# Tracing a minibinder's interface with a Nocardia ankyrin repeat protein

The starting design is a 92-residue helical minibinder that meets its target, an ankyrin repeat domain-containing protein from Nocardia, with three helices. None of these binders has been made or tested, so all structures and outcomes are computed predictions.

Target sequence: MAVVRGDADEVRRAHEAGVDLASVTTPAEWPPLCAAAYSGSPECVQLLLRAGARVDVRMGPQAGSSGGKTPRELAAMHVTDGTAEILRLLAQ

Starting design: SDEEQAQIILDYFIRMEEAWDRGDKKEARRLHKEMFKAVREFYKRNGHDVPEGSPQFKKARRRILLTLGQAYGAGEILSAEEMVEILKSALQ

Folding the sequences together gives this model.
């Protein structure tokens, strides 16, 4: 199982290497789409959605203030110049 | 010092997460902005001119948020020295 921190370059490299992005893990076992949304990466969000990531996943209870949040809720936490695009991608 | 600046940044992050926990979205977003203003000052003091809109700063921001978010959710208490390492490694 590949561990991916949600860095766009890292996700893209894993995708190009044939890694099933729907099955990767992140540090602390955050769902990858949640990690991408939390960190504000529209590219990662798009790649993960194309790989079949579900928009309705939720953060686990050990995620502090993020516990139970969906990718949409996480994207709204850290408003960046990528937030609007992330929210549009997640509304599909 | 680097450690003093790093502690200020870490304090902003913790206060931001606490504001999210209590539903204070306005304060959380204000603290987010202050946190990354302080990050830019840290980089400038350390000889890195990393403009807010640059790909390098956006990458660093995502890495910092993800690393701190995952540590915070896991209940880890970061030292100022550990925060310095996170900040410096985020630019790589």
């Amino acid at each position: 199982m590949a561990v991916v921190r949600g860095d766009a370059d890292e996700v893209r490299r894993a995708h190009e290497a044939g890694v099933d992005l729907a099955s990767v893990t992140t540090p602390a076992e955050w769902p990858p789409l949640c990690a991408a949304a939390y960190s504000g990466s529209p590219e990662c969000v798009q790649l993960l959605l194309r790989a079949g990531a579900r928009v309705d996943v939720r953060m686990g209870p050990q995620a502090g203030s993020s516990g139970g949040k969906t990718p949409r809720e996480l994207a709204a936490m850290h408003v960046t110049d990528g937030t609007a695009e992330i929210l549009r991608l997640l509304a599909q | 010092s680097d450690e003093e600046q790093a502690q200020i940044i870490l304090d902003y992050f913790i206060r931001m997460e606490e504001a999210w926990d209590r539903g204070d979205k306005k304060e959380a977003r204000r603290l987010h902005k202050e946190m990354f203003k302080a990050v830019r000052e840290f980089y400038k003091r350390n000889g890195h001119d990393v403009p807010e809109g640059s790909p390098q700063f956006k990458k660093a921001r995502r890495r910092i948020l993800l690393t701190l978010g995952q540590a915070y959710g896991a209940g880890e208490i970061l030292s100022a020295e550990e925060m310095v390492e996170i900040l410096k490694s985020a630019l790589q």

On binder helices 1 and 2, Met16, Trp20 and His32 rest against the target's Met77 and His78, while Glu17 hydrogen-bonds to target Tyr38 and Ser65. Helix 3 covers a longer stretch, including target Trp30 and Ser39 to Ser41, and forms salt bridges with target Asp7 and Asp81. Each variant is built on the best design so far, called the working design, and compared with it.

## 1. Positions 20 and 63

This variant changes tryptophan 20 to valine and arginine 63 to tyrosine. The tryptophan lies against target Met77, and the arginine pairs with target Asp7. Computed binding goes down. Val20 still reaches Met77, while Tyr63 moves to target Arg5 and binder Lys59 takes over the salt bridge. Either substitution could be responsible.

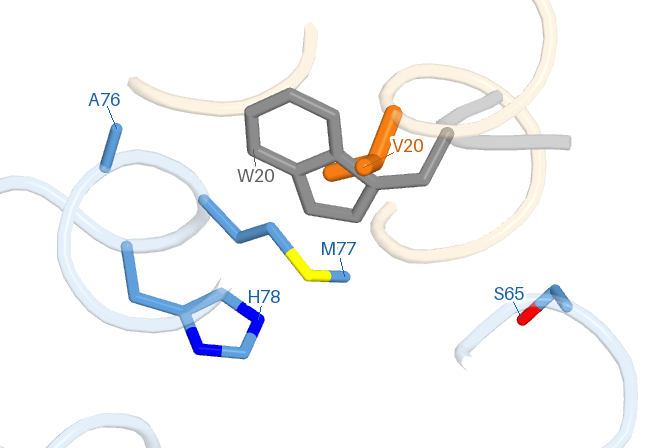
Tryptophan 20 to valine near target Met77 and His78, with the old side chain gray, the new one orange and target residues blue. These views use one predicted model apiece and draw its polar contacts as dashes; the text follows the consensus of the predictions, so the two can differ.

## 2. Positions 69 and 74

Helix 3 receives glycine 69 to isoleucine and alanine 74 to leucine. The glycine grazes target Trp30 and Tyr38, and the alanine grazes Gln62. The pair is predicted to be very harmful, leaving no reliable binding arrangement. Larger side chains may not fit where the helix runs close to the target.

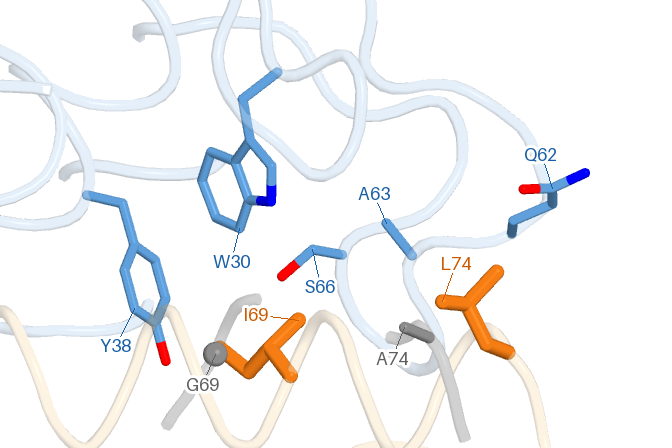
Glycine 69 to isoleucine and alanine 74 to leucine, beside target Trp30, Tyr38 and Gln62.

## 3. Position 32

On helix 2, the substitution is histidine 32 to phenylalanine, at a residue resting on target His78. The modelled interaction gets stronger, and this becomes the working design. Phe32 keeps that contact and adds target Thr80, probably because its larger, nonpolar ring covers the loop better. Binder Asp21 also gains polar contacts with target Ser65 and Lys69.

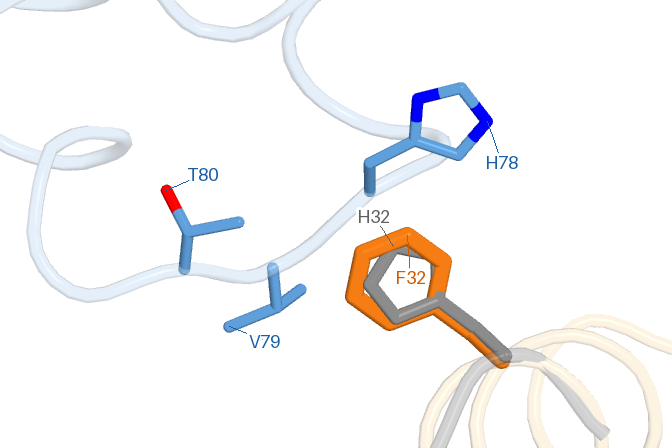
Histidine 32 to phenylalanine beside target His78, Val79 and Thr80.

## 4. Position 21

Changing aspartate 21 to tyrosine replaces the helix 1 residue that hydrogen-bonds to target Ser65 and pairs with target Lys69. The variant comes out far behind in the prediction and cannot be placed with confidence. Tyrosine removes the charge and may crowd the Ser65 loop.

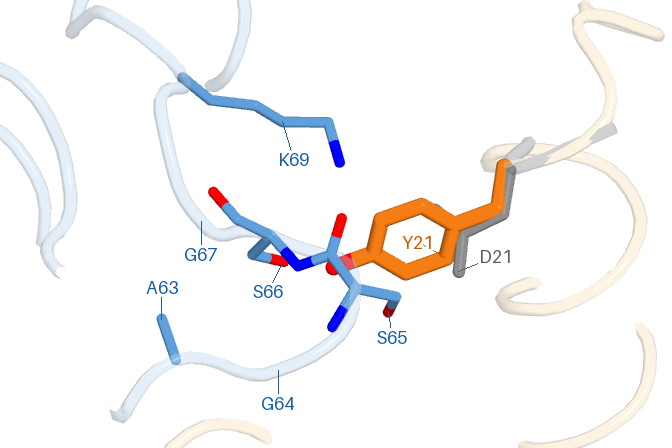
Aspartate 21 to tyrosine, overlaid on the earlier pose near target Ser65 and Lys69.

## 5. Positions 62 and 69

Here arginine 62 to glutamine accompanies glycine 69 to phenylalanine. The arginine lies along target Ser39, Gly40 and Ser41; the glycine skims Trp30 and Tyr38. Computed binding drops steeply, and no dependable pose emerges. A shorter side chain at 62, a crowded ring at 69, or both could explain it.

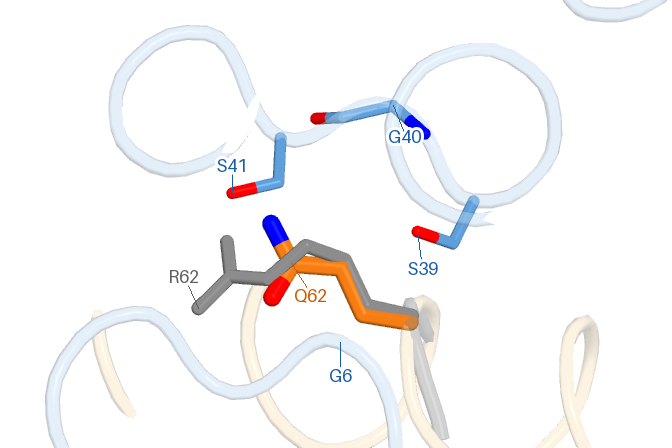
Arginine 62 to glutamine, overlaid on the earlier pose near target Ser39, Gly40 and Ser41.

## 6. Position 65

The binder's helix 3 contacts target His78 through the residue changed next, leucine 65 to isoleucine. The swap is predicted to be harmless but no real gain, so leucine stays. Ile65 touches target Tyr38 and Ser39 as well as His78, a reminder that extra contacts need not improve a design.

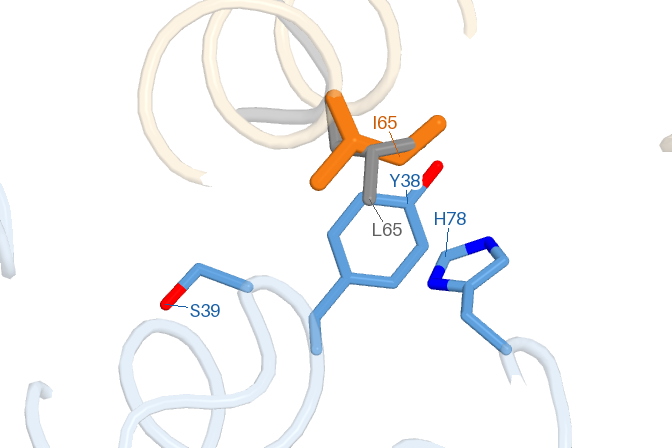
Leucine 65 to isoleucine among target Tyr38, Ser39 and His78.

## 7. Positions 13, 29 and 70

This variant combines phenylalanine 13 to histidine, arginine 29 to aspartate and glutamine 70 to leucine. Phe13 and Arg29 only brush target Tyr38 and Val79, respectively. Gln70 hydrogen-bonds to the backbone of target Pro27 and leans on Ala28 and Trp30. The modelled interaction gets much weaker, with no trustworthy pose. Reversing the charge at 29 is one possible cause, but the effects cannot be separated.

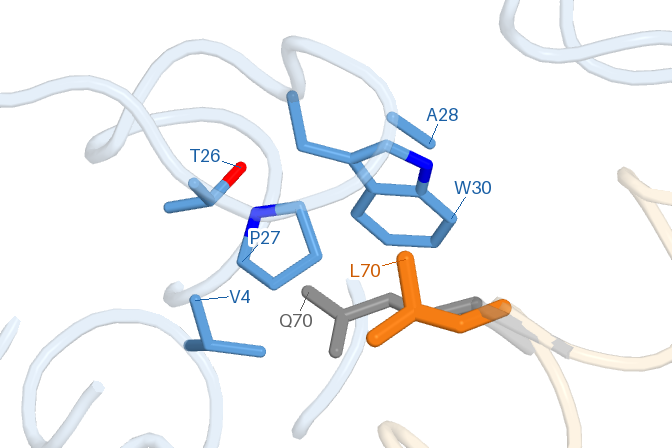
Glutamine 70 to leucine near target Pro27, Ala28 and Trp30.

## 8. Position 73

With glycine 73 to phenylalanine, a ring appears where helix 3 lightly touches target Gln62, Ala63 and Gly64. The substitution is predicted to be harmful, even though Phe73 reaches target Trp30, Tyr38, Ala63 and Ser66. Glycine may let the helix approach this loop more comfortably.

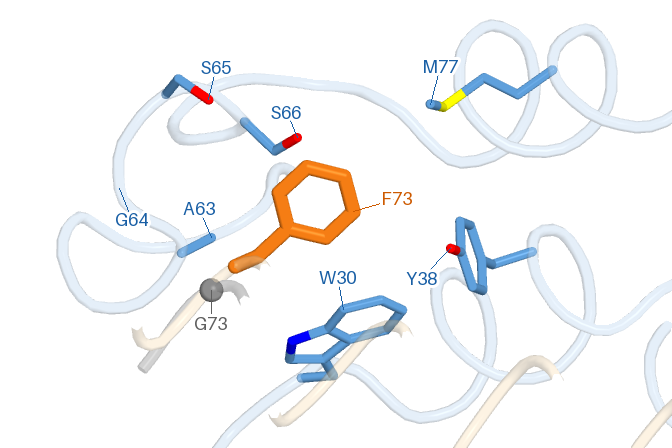
Glycine 73 to phenylalanine among target Trp30, Tyr38, Ala63 and Ser66.

## 9. Position 62

Changing arginine 62 to lysine preserves the positive charge beside target Ser39 to Ser41. Computed binding goes down. Lys62 keeps those contacts and adds a salt bridge to target Glu43, while hydrogen bonds from binder helix 1 rearrange. Arginine's broad, flat tip may suit this surface better than lysine's small amino group.

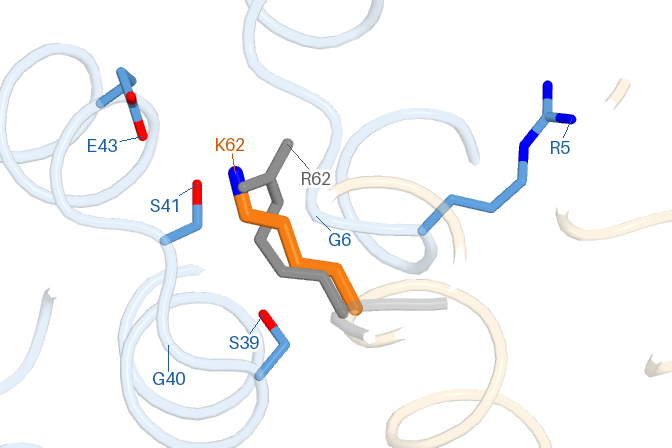
Arginine 62 to lysine beside target Ser39, Gly40, Ser41 and Glu43.

## 10. Positions 69 and 72

The substitutions are glycine 69 to valine, at the edge of target Trp30 and Tyr38, and tyrosine 72 to leucine, in slight contact with target Ser65. The prediction puts the variant far behind and finds no convincing pose. Every enlargement of binder Gly69 so far has ended this way, suggesting tight space, although each came with a second substitution.

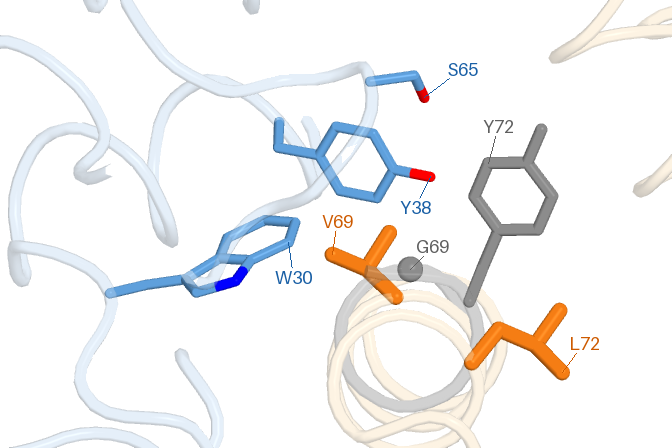
Glycine 69 to valine and tyrosine 72 to leucine, overlaid on the earlier pose near target Trp30, Tyr38 and Ser65.

## 11. Positions 20 and 29

This variant pairs tryptophan 20 to histidine with arginine 29 to glutamine. The tryptophan covers target Ala76 and Met77, while the arginine hardly reaches Val79. Together they are predicted to be helpful, and both enter the working design. His20 retains Met77, and Gln29 settles against Val79 and hydrogen-bonds to its backbone. Binder Glu17 also gains hydrogen bonds to target Ser65, though Asp21 loses its polar contacts. Polar groups may suit these loop backbones, but neither substitution can be credited alone.

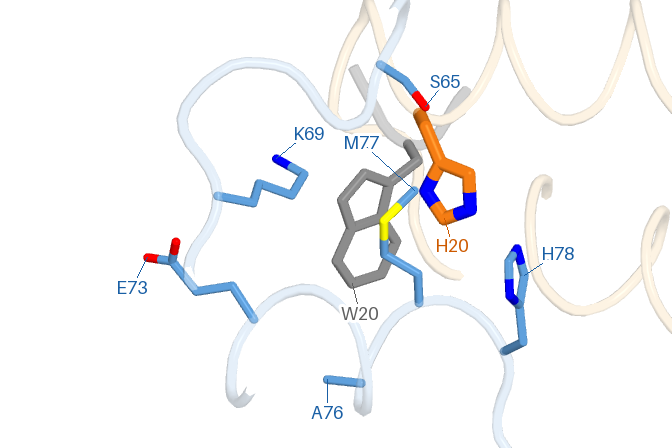
Tryptophan 20 to histidine near target Ala76, Met77 and His78.

## 12. Position 32

Next comes phenylalanine 32 to asparagine, replacing the ring against target His78 and Thr80. Computed binding falls sharply. Asn32 loses Thr80 and scarcely reaches His78. The predicted order of phenylalanine, histidine and then asparagine suggests that this site rewards a broad, nonpolar surface.

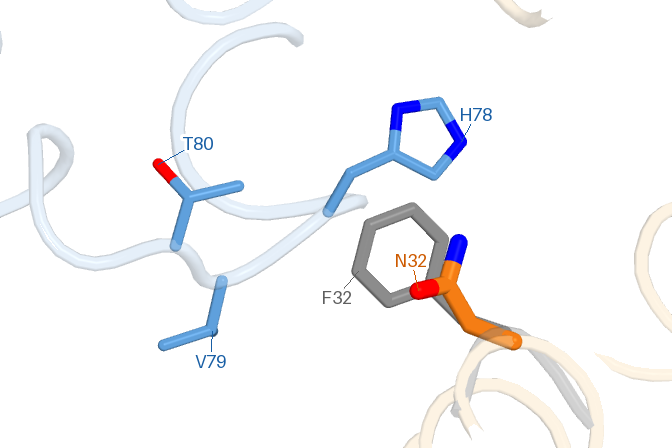
Phenylalanine 32 to asparagine beside target His78 and Thr80.

## 13. Position 56

Changing glutamine 56 to lysine adds charge at a helix 3 position with no lasting target contact. The modelled interaction is essentially unchanged, and glutamine stays. Lys56 finds no steady partner either, which likely explains the indifference.

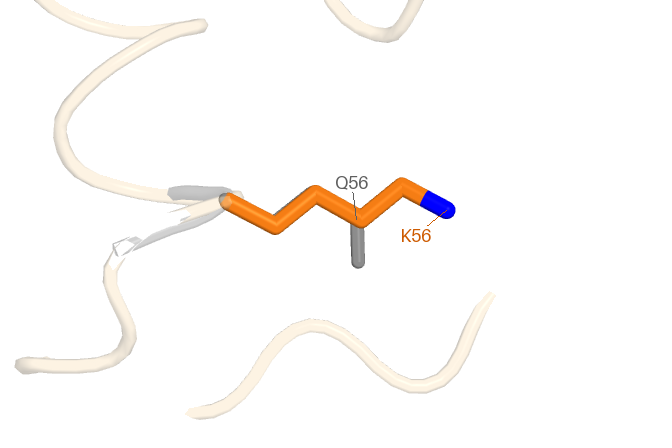
Glutamine 56 to lysine, with no target residue close enough to draw.

## 14. Positions 62 and 72

Here arginine 62 to lysine joins tyrosine 72 to phenylalanine. The arginine spans target Ser39 to Ser41, and the tyrosine now rests on Gly64. The pair comes out behind in the prediction. Lys62 holds the same contacts, but Phe72 has no steady partner. Since the lysine was unfavorable alone, the missing hydroxyl's cost is uncertain.

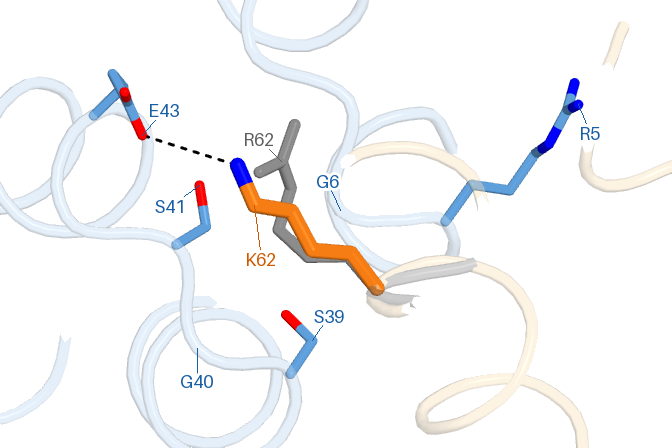
Arginine 62 to lysine near target Ser39, Gly40 and Ser41.

## 15. Positions 13 and 20

Helix 1 receives phenylalanine 13 to tyrosine, at the fringe of target Tyr38, and histidine 20 to leucine, against target Met77. The combination is predicted to be very harmful, and its placement becomes uncertain. Leucine lacks histidine's hydrogen-bonding ring, but the added hydroxyl at 13 could equally be at fault.

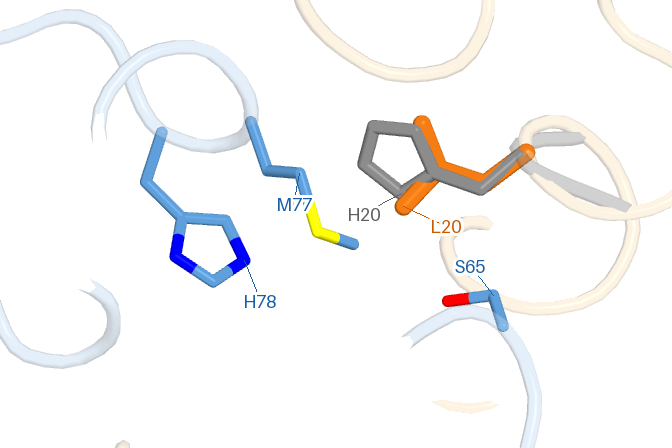
Histidine 20 to leucine, overlaid on the earlier pose near target Ser65, Met77 and His78.

## 16. Position 65

With leucine 65 to serine, a small polar group replaces a hydrophobic contact with target His78. Computed binding holds about level, and leucine is retained. The binder's new serine only grazes target Tyr38, while binder His20 picks up His78, including a hydrogen bond. That may compensate; with the isoleucine result, it suggests a tolerant position.

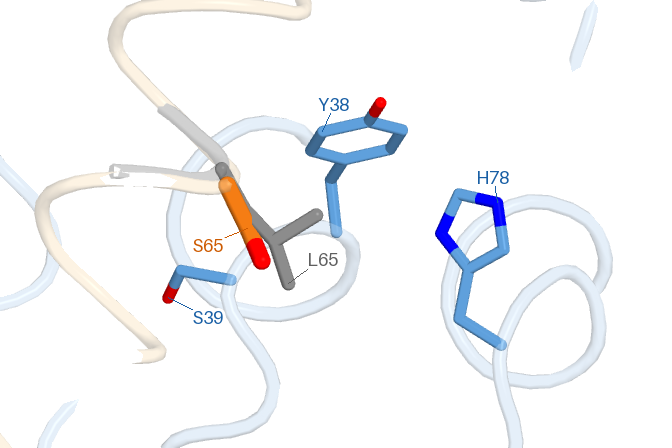
Leucine 65 to serine among target Tyr38, Ser39 and His78.

## 17. Position 58

The substitution lysine 58 to arginine alters helix 3's salt bridge with target Asp81. It is predicted to be neutral and is not carried forward. Arg58 keeps the bridge, and binder Arg61 joins it without evident benefit, perhaps because water competes for these charges.

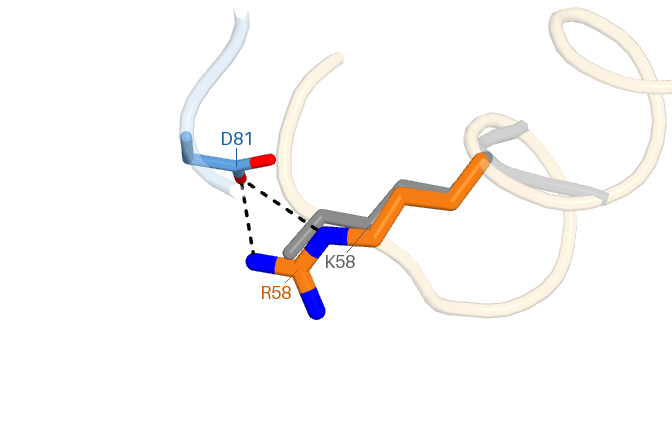
Lysine 58 to arginine beside target Asp81.

## 18. Positions 21, 58 and 70

This variant combines aspartate 21 to glutamate, lysine 58 to methionine and glutamine 70 to lysine. The old residues respectively touch target Ser65, pair with Asp81, and contact Pro27, Ala28 and Trp30. The modelled interaction gets stronger, and all three join the working design.

Glu21 and Met58 make only glancing contacts, and Lys70 keeps Ala28 and Trp30 but loses Pro27. Binder Gly73 gains a backbone-to-backbone hydrogen bond with target Ala63. Helix 3 may be better seated, though no single substitution can claim the gain.

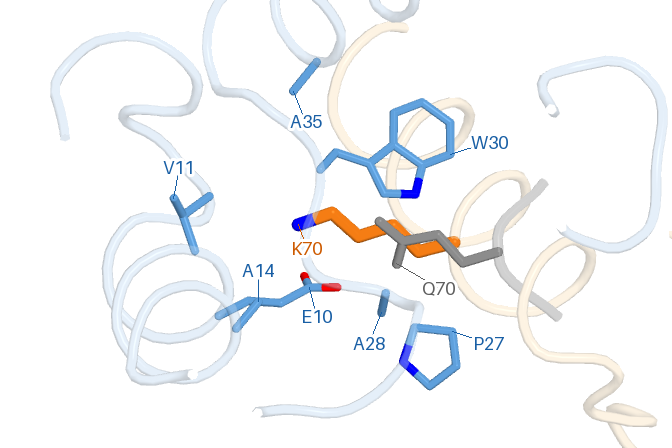
Glutamine 70 to lysine near target Pro27, Ala28 and Trp30.

## 19. Position 17

Changing glutamate 17 to leucine replaces the helix 1 residue that hydrogen-bonds to both the side chain and backbone of target Ser65. Computed binding goes down steeply, leaving no credible pose. Leucine can make neither bond, so a polar anchor has probably been lost.

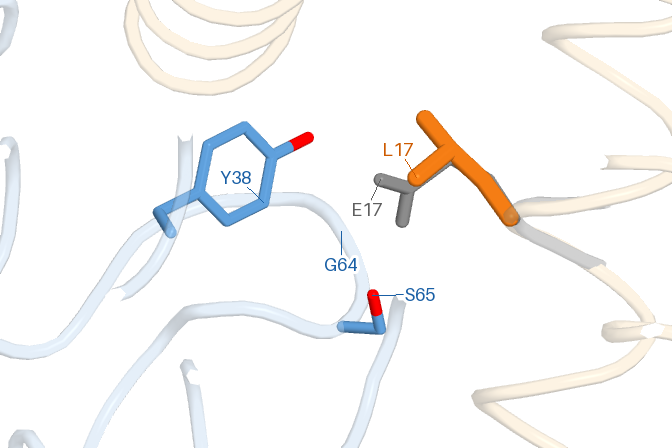
Glutamate 17 to leucine, overlaid on the earlier pose near target Tyr38, Gly64 and Ser65.

## The resulting design

Variant 18 is the best overall, far ahead of the start in predicted binding and with a confidently modelled interface. It carries His20, Glu21, Gln29, Phe32, Met58 and Lys70.

Final design: SDEEQAQIILDYFIRMEEAHERGDKKEAQRLFKEMFKAVREFYKRNGHDVPEGSPQFMKARRRILLTLGKAYGAGEILSAEEMVEILKSALQ

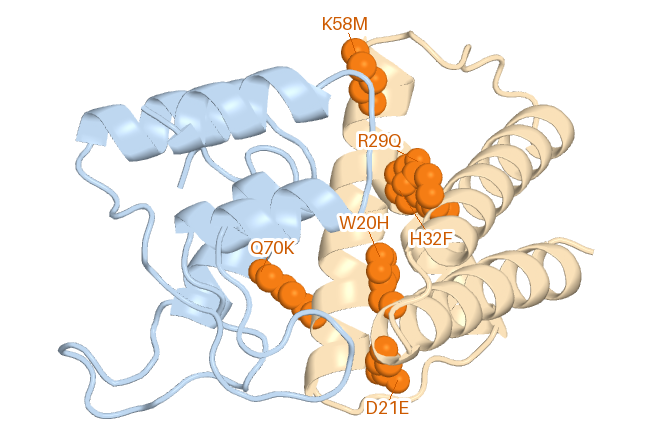
The final complex, with the target pale blue, the binder pale orange and side chains that differ from the start as orange spheres.

## What this target wants from a binder

The predictions favor a nonpolar ring at binder position 32 against target His78 and Thr80, a hydrogen-bonding glutamate at 17 for target Ser65, and arginine over lysine at 62 along target Ser39 to Ser41. They also favor His20 and Gln29, as a pair, for the backbone of target Met77 and Val79.

Binder Met16 on target His78, Arg63 on Asp7, and Leu66 and Lys70 on Trp30 also carry the modelled interface, though their individual worth is untested. Binder positions 56 and 65 appear tolerant, and the salt bridge from 58 seems dispensable.

The predictions argue against a bulky ring at binder positions 21 or 73, a small polar residue at 32 and a hydrophobic one at 17. Glycine is the safer choice at 73 and probably at 69, where helix 3 seems to need room to lie close to the target.